The target was a protein adenylyltransferase, or possibly one domain of it, from a class of enzymes that transfer AMP onto other proteins. The binding site was a mostly helical surface bordered by loops.

Target sequence: MYELGESRYCYPGSDVLINIPGFKEQKQLDAFERLVTADRLRILGLRPLKGNYDLKHLCDIHRFIFKDVYPFAGELREEDIAKGNFRFATVKFLVNQTNQLLNELKQDNYLKGLPFDGFVNKLTYYLTELNVLHPFREGNGRTQREFIRCLGLESGYLIDWTAVDPKTILSAMILSPINNTELRNVLNVLLKNRSD

The binder was a nanobody (VHH) of 116 residues, which started from this sequence: EVQLVESGGGLVQAGGSLRLFCAASGFTVSDDYIAWLRQAPGKRREWVALILTSGGTFYADSVKDRFTISRDNAKNTVSLQMNSLKPEDTAIYFCARMDGGRATLWGQGTQVTVSS

Predicted structure:
Amino acid sequence: MYELGESRYCYPGSDVLINIPGFKEQKQLDAFERLVTADRLRILGLRPLKGNYDLKHLCDIHRFIFKDVYPFAGELREEDIAKGNFRFATVKFLVNQTNQLLNELKQDNYLKGLPFDGFVNKLTYYLTELNVLHPFREGNGRTQREFIRCLGLESGYLIDWTAVDPKTILSAMILSPINNTELRNVLNVLLKNRSD
Amino acid sequence: EVQLVESGGGLVQAGGSLRLFCAASGFTVSDDYIAWLRQAPGKRREWVALILTSGGTFYADSVKDRFTISRDNAKNTVSLQMNSLKPEDTAIYFCARMDGGRATLWGQGTQVTVSS
């Protein structure tokens, strides 16, 4: 639940996100979303989306994962969102702050040429900052993880998201805006040198 | 030509079974999401079953456990096995190639009529 009040993204009087199949019950939407997005992520594992690690590339990943589920797939959110007591980037500054972060990534040469510890540190920073921005109304985690998986692959590192329990990954992501030490520890376990 | 052609429709008694087929030409069915949809008289077209490129399947609640979607890659077909049919299953059934939640290709439909 990312919203403190009624959302323009939800059906009237409901917490269920407006979705392409038109499910009005959360359990139906959850089941459909899980099945379809797992299939889309499997396809991306075989054929990653190419791009320049800019806003367009981030949005293209989100679009591919969610295009069968949400009408907002591939679009930045147009309302403020929060989780618990943490408020994510305000919509007013979202586009500029996201572009600024991704330009910083470009200036860091897309993390190429870094030894393992340096790469882990930088990857933790960028994943943390993307999570603080939280650019989409839903699907931020899966999109962010695919984005950094692609980034790692191009920099000579493989990320095996199955090497750590999903609940541990989720806990580390939730905590990361306040303290990203757990996220760094998780990434340290998940990353491998790209070998054949 | 790229097309989908449905077959196997007909009249069946309530409680009976029927198998629909969707033959694809001009593209490979395993490369796309393929859905079965249906349209009852005076109703909007509603989705019924979906098969993903991975072979994963999803069903509308109204047909879950009664209908089975499957794919035969050698014959380039998708089928819908319909069991325990009810009068409310009476509709024109369409197969469709899906992308982004929209059909990019429709079949012409096949009539299924379930008598009580």

Residues are numbered sequentially along each chain, not by an antibody scheme. All structures and outcomes here were computed rather than measured, so every effect on binding is a prediction.

The site had a hydrophobic part, including target Phe23, Ala31, Phe32, Leu35 and Val36, and a charged part, including target Asp39, Arg40, Arg42, Lys67 and Asp68. Of the binder's three variable loops, CDR2 initially spanned both parts, while CDR1 and CDR3 met the charged one. Each round altered the best design so far, called the reference, and was judged against it.

## Round 1: S54I/D99H/G100T

Under S54I/D99H/G100T, predicted affinity moved downward. In the starting binder, Ser54 of CDR2 hydrogen-bonded to target Asp39. In CDR3, Asp99 formed salt bridges with target Arg40 and Lys67, and Gly100 made a backbone hydrogen bond to target Asp68. The variant could not be placed reliably on the target, and no single substitution could be blamed.

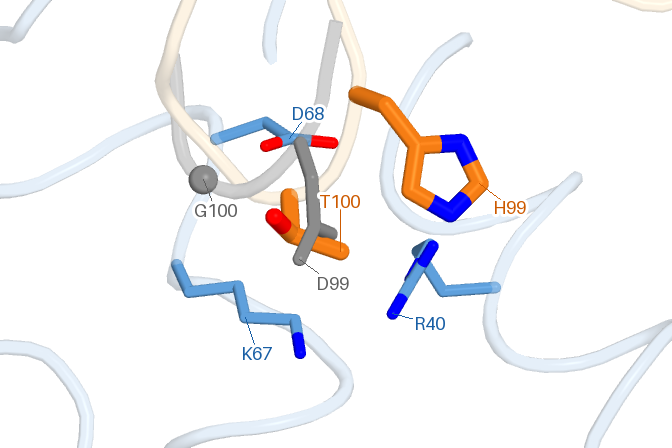
G100T and D99H near target Arg40, Lys67 and Asp68, with old side chains in gray, new ones in orange and target residues in blue. Here and below, any dashes link polar atoms that lie close in one sampled model; a bond that most other predictions lack is treated as absent in the text.

## Round 2: D99S

The D99S variant was expected to bind less tightly than the reference. Its position on the target was uncertain, but neutral serine cannot form salt bridges. The attraction of binder Asp99 to target Arg40 and Lys67 probably outweighed its repulsion from nearby target Asp68.

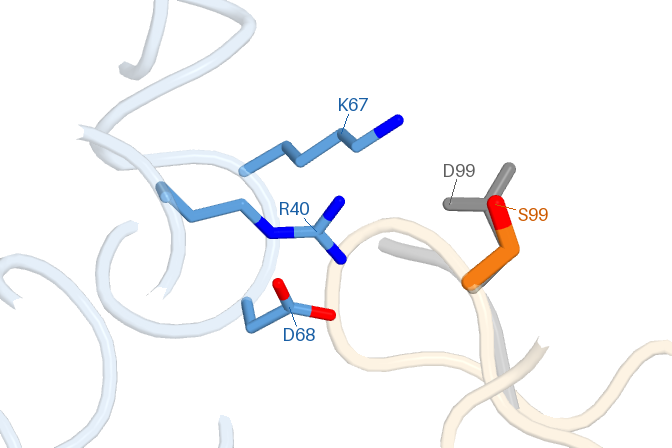
D99S laid onto the reference pose, with target Arg40, Lys67 and Asp68.

## Round 3: G100R

As modelled, the G100R variant bound less tightly than the reference. No dependable arrangement emerged to show whether the backbone hydrogen bond to target Asp68 survived. Glycine permits close approaches and unusual backbone angles, and arginine may have denied CDR3 these while adding positive charge near target Arg40 and Lys67.

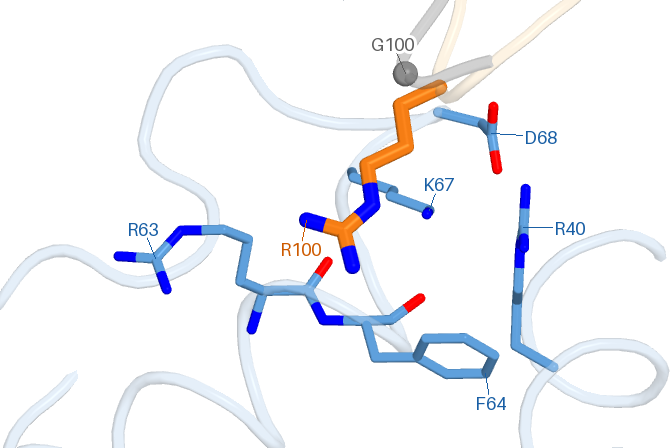
G100R laid onto the reference pose, with target Arg40, Arg63, Phe64, Lys67 and Asp68.

## Round 4: T57D

With T57D in place, the binder was predicted to outperform the reference, and the substitution was carried forward. Thr57 in CDR2 only grazed target Leu35, and aspartate did the same, so the contacts at this position did not explain the gain.

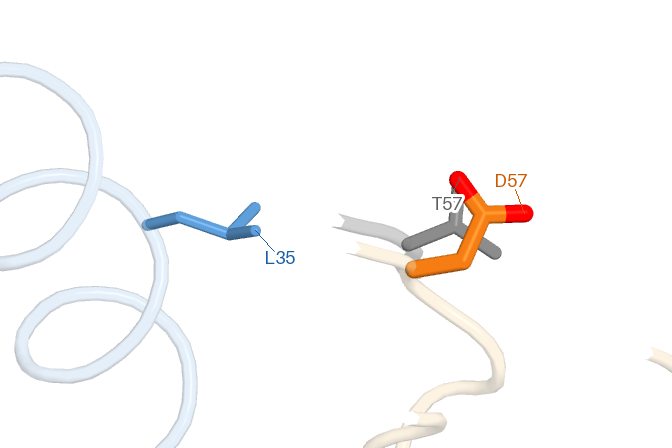
T57D beside target Leu35.

## Round 5: D32Y

Under D32Y, computed affinity fell sharply from that of the new reference. Asp32 in CDR1 had no consistent contact with the target, and the variant's binding geometry was unresolved. An indirect effect on loop shape was possible, but the contacts offered no explanation.

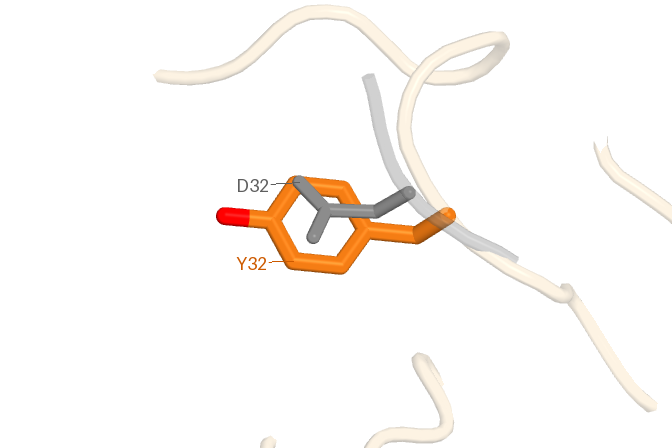
D32Y, with no target residue close enough to be drawn.

## Round 6: L50Y

The L50Y variant was predicted to bind far less tightly than the reference. Leu50 in CDR2 rested against target Phe32, whereas the tyrosine variant had no well-defined fit. A longer, rigid side chain with a polar tip may have crowded this hydrophobic contact.

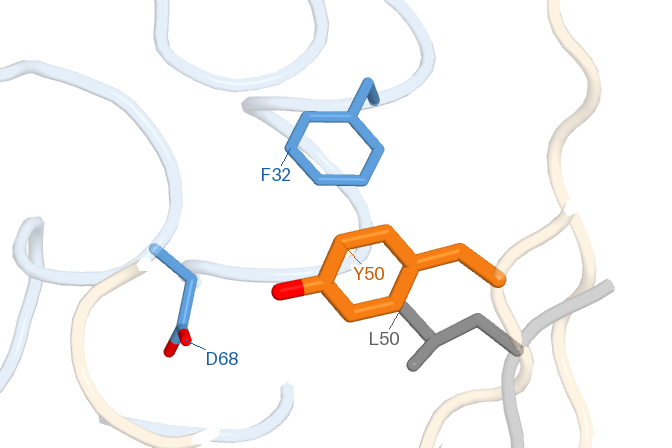
L50Y with target Phe32 and Asp68.

## Round 7: G101N

In the prediction, the G101N variant bound far less tightly than the reference. Gly101 in CDR3, which initially made a backbone hydrogen bond to target Asp68, now only brushed target Ile20, Lys67 and Asp68. Asparagine's contacts could not be established. The size of the loss suggested that glycine mattered for loop shape or clearance.

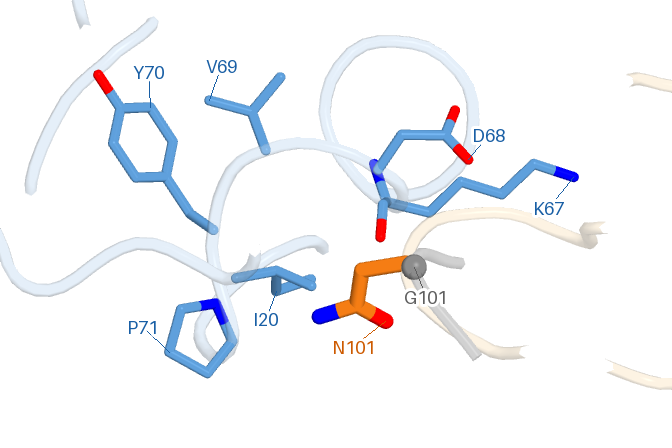
G101N laid onto the reference pose, with target residues including Ile20, Lys67, Asp68 and Pro71.

## Round 8: S54R

With S54R in place, the binder was expected to fall far short of the reference. Binder Ser54 made backbone and side-chain hydrogen bonds to target Asp39 and lay against target Arg42. Arginine might seem a natural partner for an aspartate, yet no convincing complex emerged. Its bulk may have disrupted these short-range bonds, and target Arg42 may have repelled its charge.

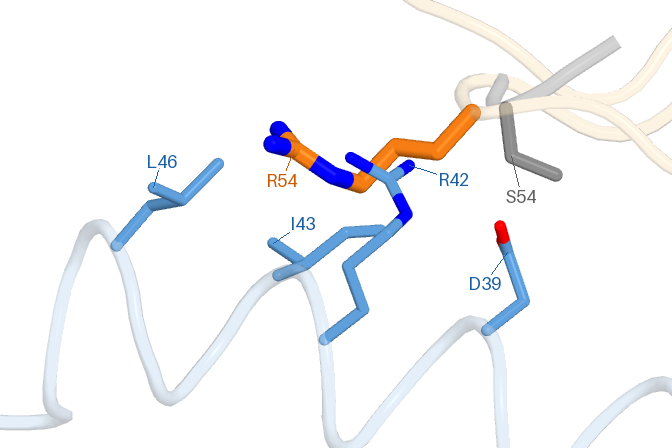
S54R laid onto the reference pose, with target Asp39, Arg42, Ile43 and Leu46.

## Round 9: S54K

Under S54K, predicted affinity declined. The loss was smaller than with arginine, though the placement was again uncertain. Lysine is also long and positive, and probably could not reproduce serine's compact hydrogen bonding to target Asp39.

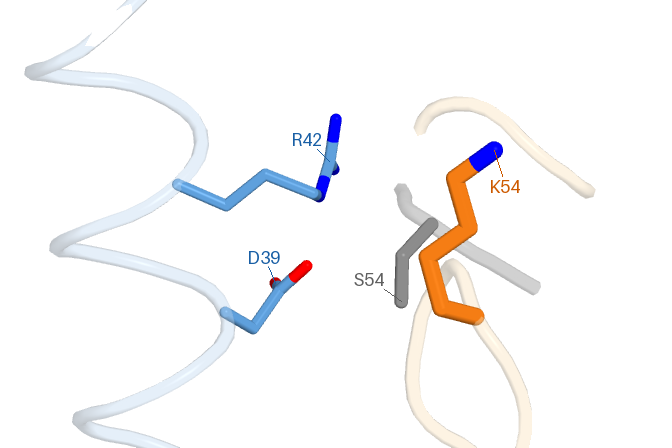
S54K with target Asp39 and Arg42.

## Round 10: G101E

The G101E variant was expected to bind much more weakly than the reference. Its contacts were unresolved. As with asparagine, adding a side chain may have distorted or crowded CDR3, and a negative charge near target Asp68 could have added to the cost.

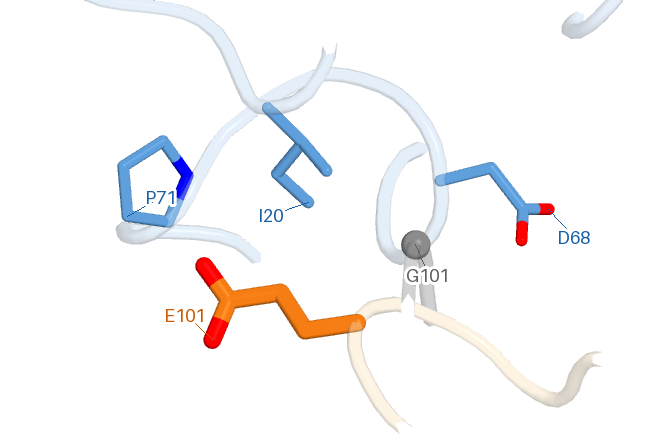
G101E with target Ile20, Asp68 and Pro71.

## Round 11: Y33N

As computed, the Y33N variant bound far less tightly than the reference. Tyr33 in CDR1 hydrogen-bonded to target Asp39 and Arg40 and pressed against both, as well as target Asp68. The variant could not be positioned with confidence. Asparagine can form hydrogen bonds, but it probably lacked the reach and nonpolar surface to replace the ring.

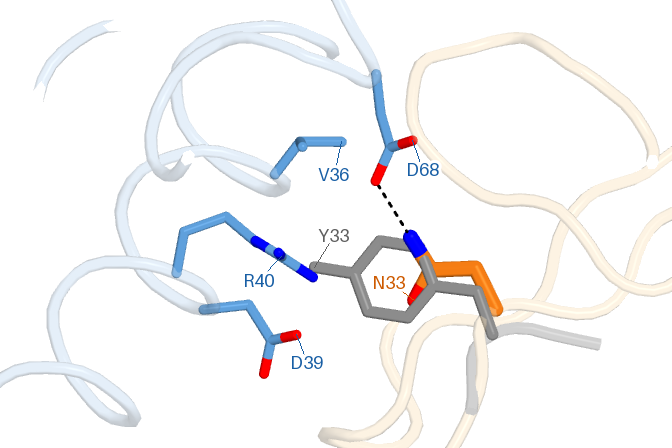
Y33N with target Val36, Asp39, Arg40 and Asp68.

## Round 12: D99I

With D99I in place, the binder was predicted to underperform the reference by a wide margin. In this reference, binder Asp99 formed a salt bridge with target Lys67. The variant gave no trustworthy geometry, but isoleucine, like serine, removed the charge, and it probably also left a greasy group in charged surroundings.

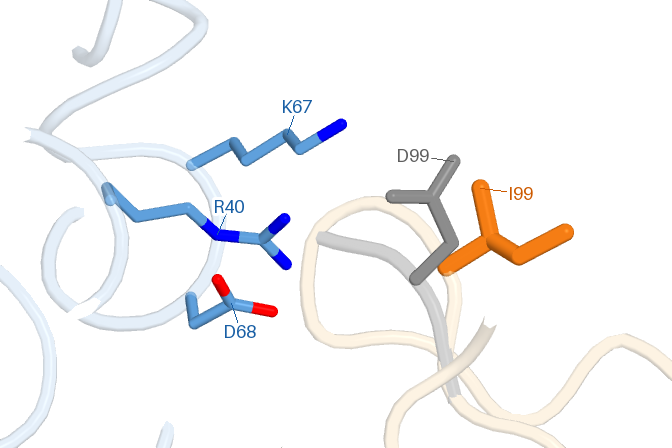
D99I laid onto the reference pose, with target Arg40, Lys67 and Asp68.

## Round 13: F58I

Under F58I, modelled affinity dropped. Phe58 in CDR2 lay across target Phe23, Ala31, Phe32 and Leu35, while isoleucine's position remained uncertain. Hydrophobicity alone seemed insufficient here, perhaps because a smaller, branched side chain covers less of the patch than a flat ring.

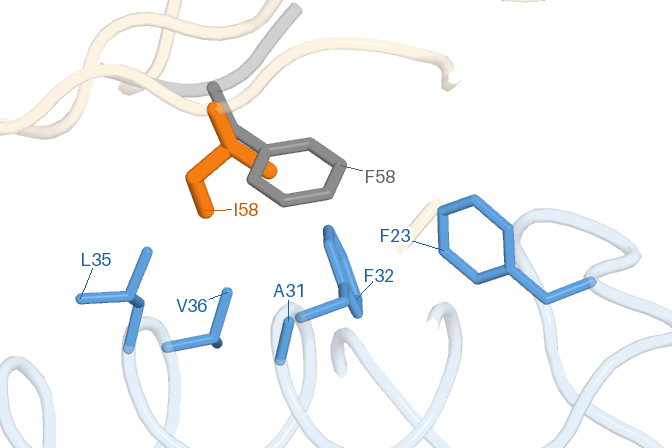
F58I with target Phe23, Ala31, Phe32, Leu35 and Val36.

## Round 14: G101S

The G101S variant was predicted to bind far less tightly than the reference. Once more, glycine's light contacts gave way to an ill-defined complex. That even serine was so costly strengthened the inference that binder position 101 needed glycine's backbone freedom or its lack of bulk.

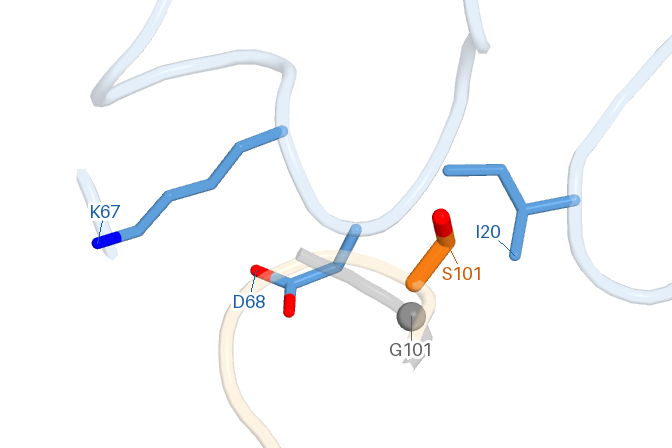
G101S laid onto the reference pose, with target Ile20, Lys67 and Asp68.

## Round 15: Y33F

As modelled, the Y33F variant bound more tightly than the reference, and Y33F was carried forward alongside T57D. Removing the hydroxyl ended the hydrogen bonds to target Asp39 and Arg40, but the ring stayed against both and against target Asp68, and it gained packing with target Val36.

Together with Y33N, this suggested that nonpolar packing mattered more here than hydrogen bonding. A polar group must shed water to enter an interface, and its new bonds do not always repay that cost.

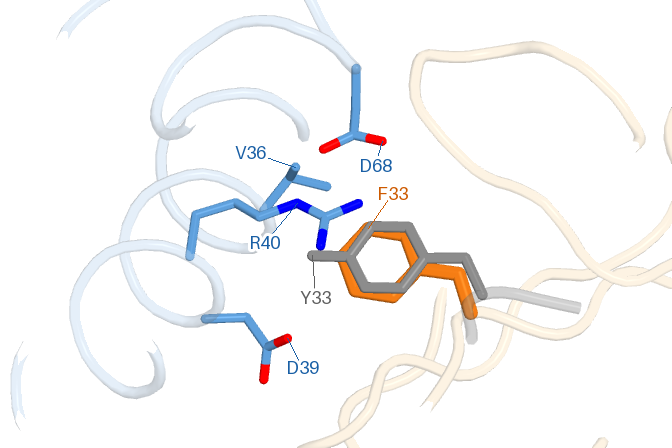
Y33F with target Val36, Asp39, Arg40 and Asp68.

## Round 16: S54T

With S54T in place, the binder was expected to underperform the new reference. Threonine kept serine's hydrogen bonds to target Asp39 and added packing against target Asp39 and Arg42, so the contacts did not account for the loss. Its extra methyl group may have strained the fit, consistent with the losses seen for larger residues here.

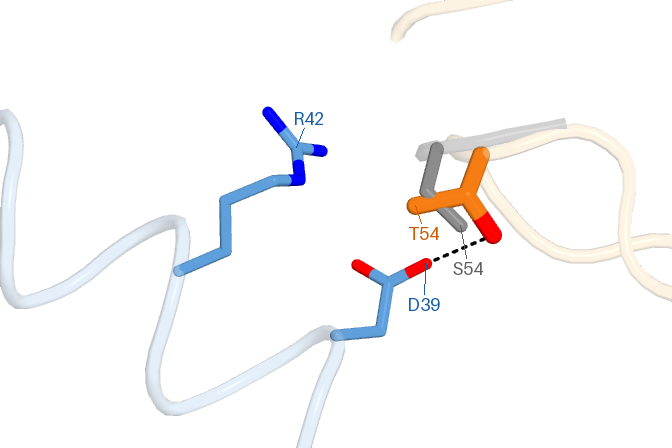
S54T with target Asp39 and Arg42.

## Round 17: F33L/L52V/F58W

Under F33L/L52V/F58W, predicted affinity moved upward, and all three substitutions entered the reference. In CDR1, Leu33 kept contact with target Val36 but gave up target Asp39, Arg40 and Asp68. In CDR2, Val52 stayed against target Leu35 and Asp39 while losing Val36, and Trp58 covered target Phe23, Ala31 and Phe32 but no longer Leu35.

Elsewhere, binder Trp47 in the framework gained packing against target Phe32, and binder Gly101 regained its backbone hydrogen bond to target Asp68. Binder Asp61, also in the framework, lost a hydrogen bond to target Gln28 and came near the like charge of target Glu25. Two smaller side chains and a larger ring may have let the surfaces settle together better, but no substitution could be credited alone.

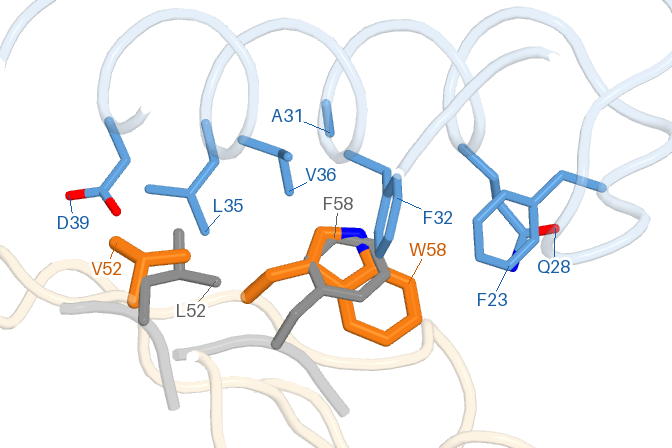
F58W and L52V with target Phe23, Gln28, Ala31, Phe32, Leu35, Val36 and Asp39.

## Round 18: L50Y/D99E/G100S

The L50Y/D99E/G100S variant was expected to bind far less tightly than the reference. Binder Leu50 had touched target Phe32, binder Asp99 had paired with target Arg40 and Lys67, and binder Gly100 had made a backbone hydrogen bond to target Asp68. The new contacts could not be assigned. L50Y had been very costly alone and may have been so again, which left open whether D99E or G100S would be tolerated separately.

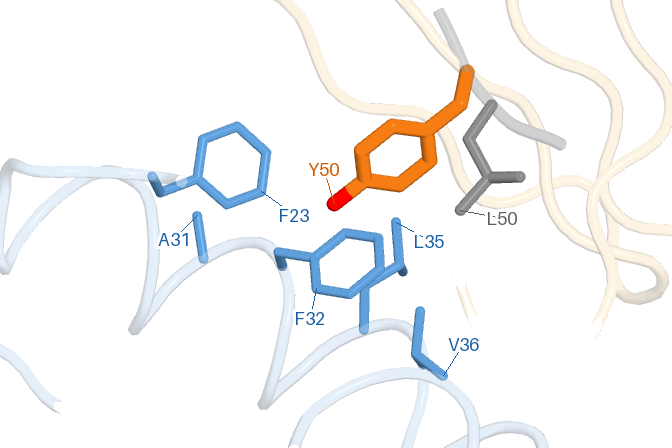
L50Y with target Phe23, Ala31, Phe32, Leu35 and Val36.

## The resulting design and its lessons

The best design came from round 17 and carried Y33L/L52V/T57D/F58W relative to the start. It was predicted to bind far better than the starting nanobody, and its interface was modelled with confidence.

Final sequence: EVQLVESGGGLVQAGGSLRLFCAASGFTVSDDLIAWLRQAPGKRREWVALIVTSGGDWYADSVKDRFTISRDNAKNTVSLQMNSLKPEDTAIYFCARMDGGRATLWGQGTQVTVSS

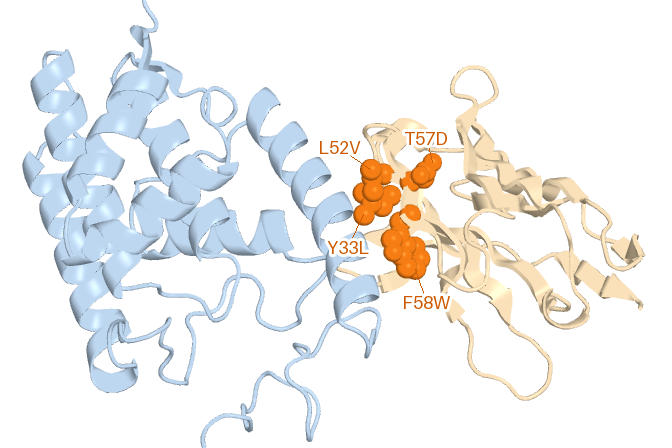
The whole final complex, with the target in pale blue, the binder in pale orange and side chains that differ from the start as orange spheres.

On the hydrophobic part of the site, the predictions favored nonpolar side chains of well-matched size. Binder position 58 suited an aromatic ring over target Phe23, Ala31 and Phe32, with binder Trp47 and Leu50 also meeting target Phe32. Binder position 33 suited a nonpolar residue against target Val36, either phenylalanine or, alongside binder Val52 and Trp58, leucine.

On the charged part, they favored compact polar contacts. Binder Thr53 and Ser54 engaged target Asp39 and Arg42, binder Asp99 paired with target Arg40 and Lys67, and binder Gly100 and Gly101 brought the backbone to target Asp68. Aspartate was also preferred to tyrosine at binder position 32 and to threonine at 57, for reasons the contacts did not reveal.

The predictions argued against enlarging binder Ser54, neutralizing Asp99 or replacing either CDR3 glycine. They also disfavored tyrosine at binder position 50, a short polar residue at 33 and the loss of the ring at 58.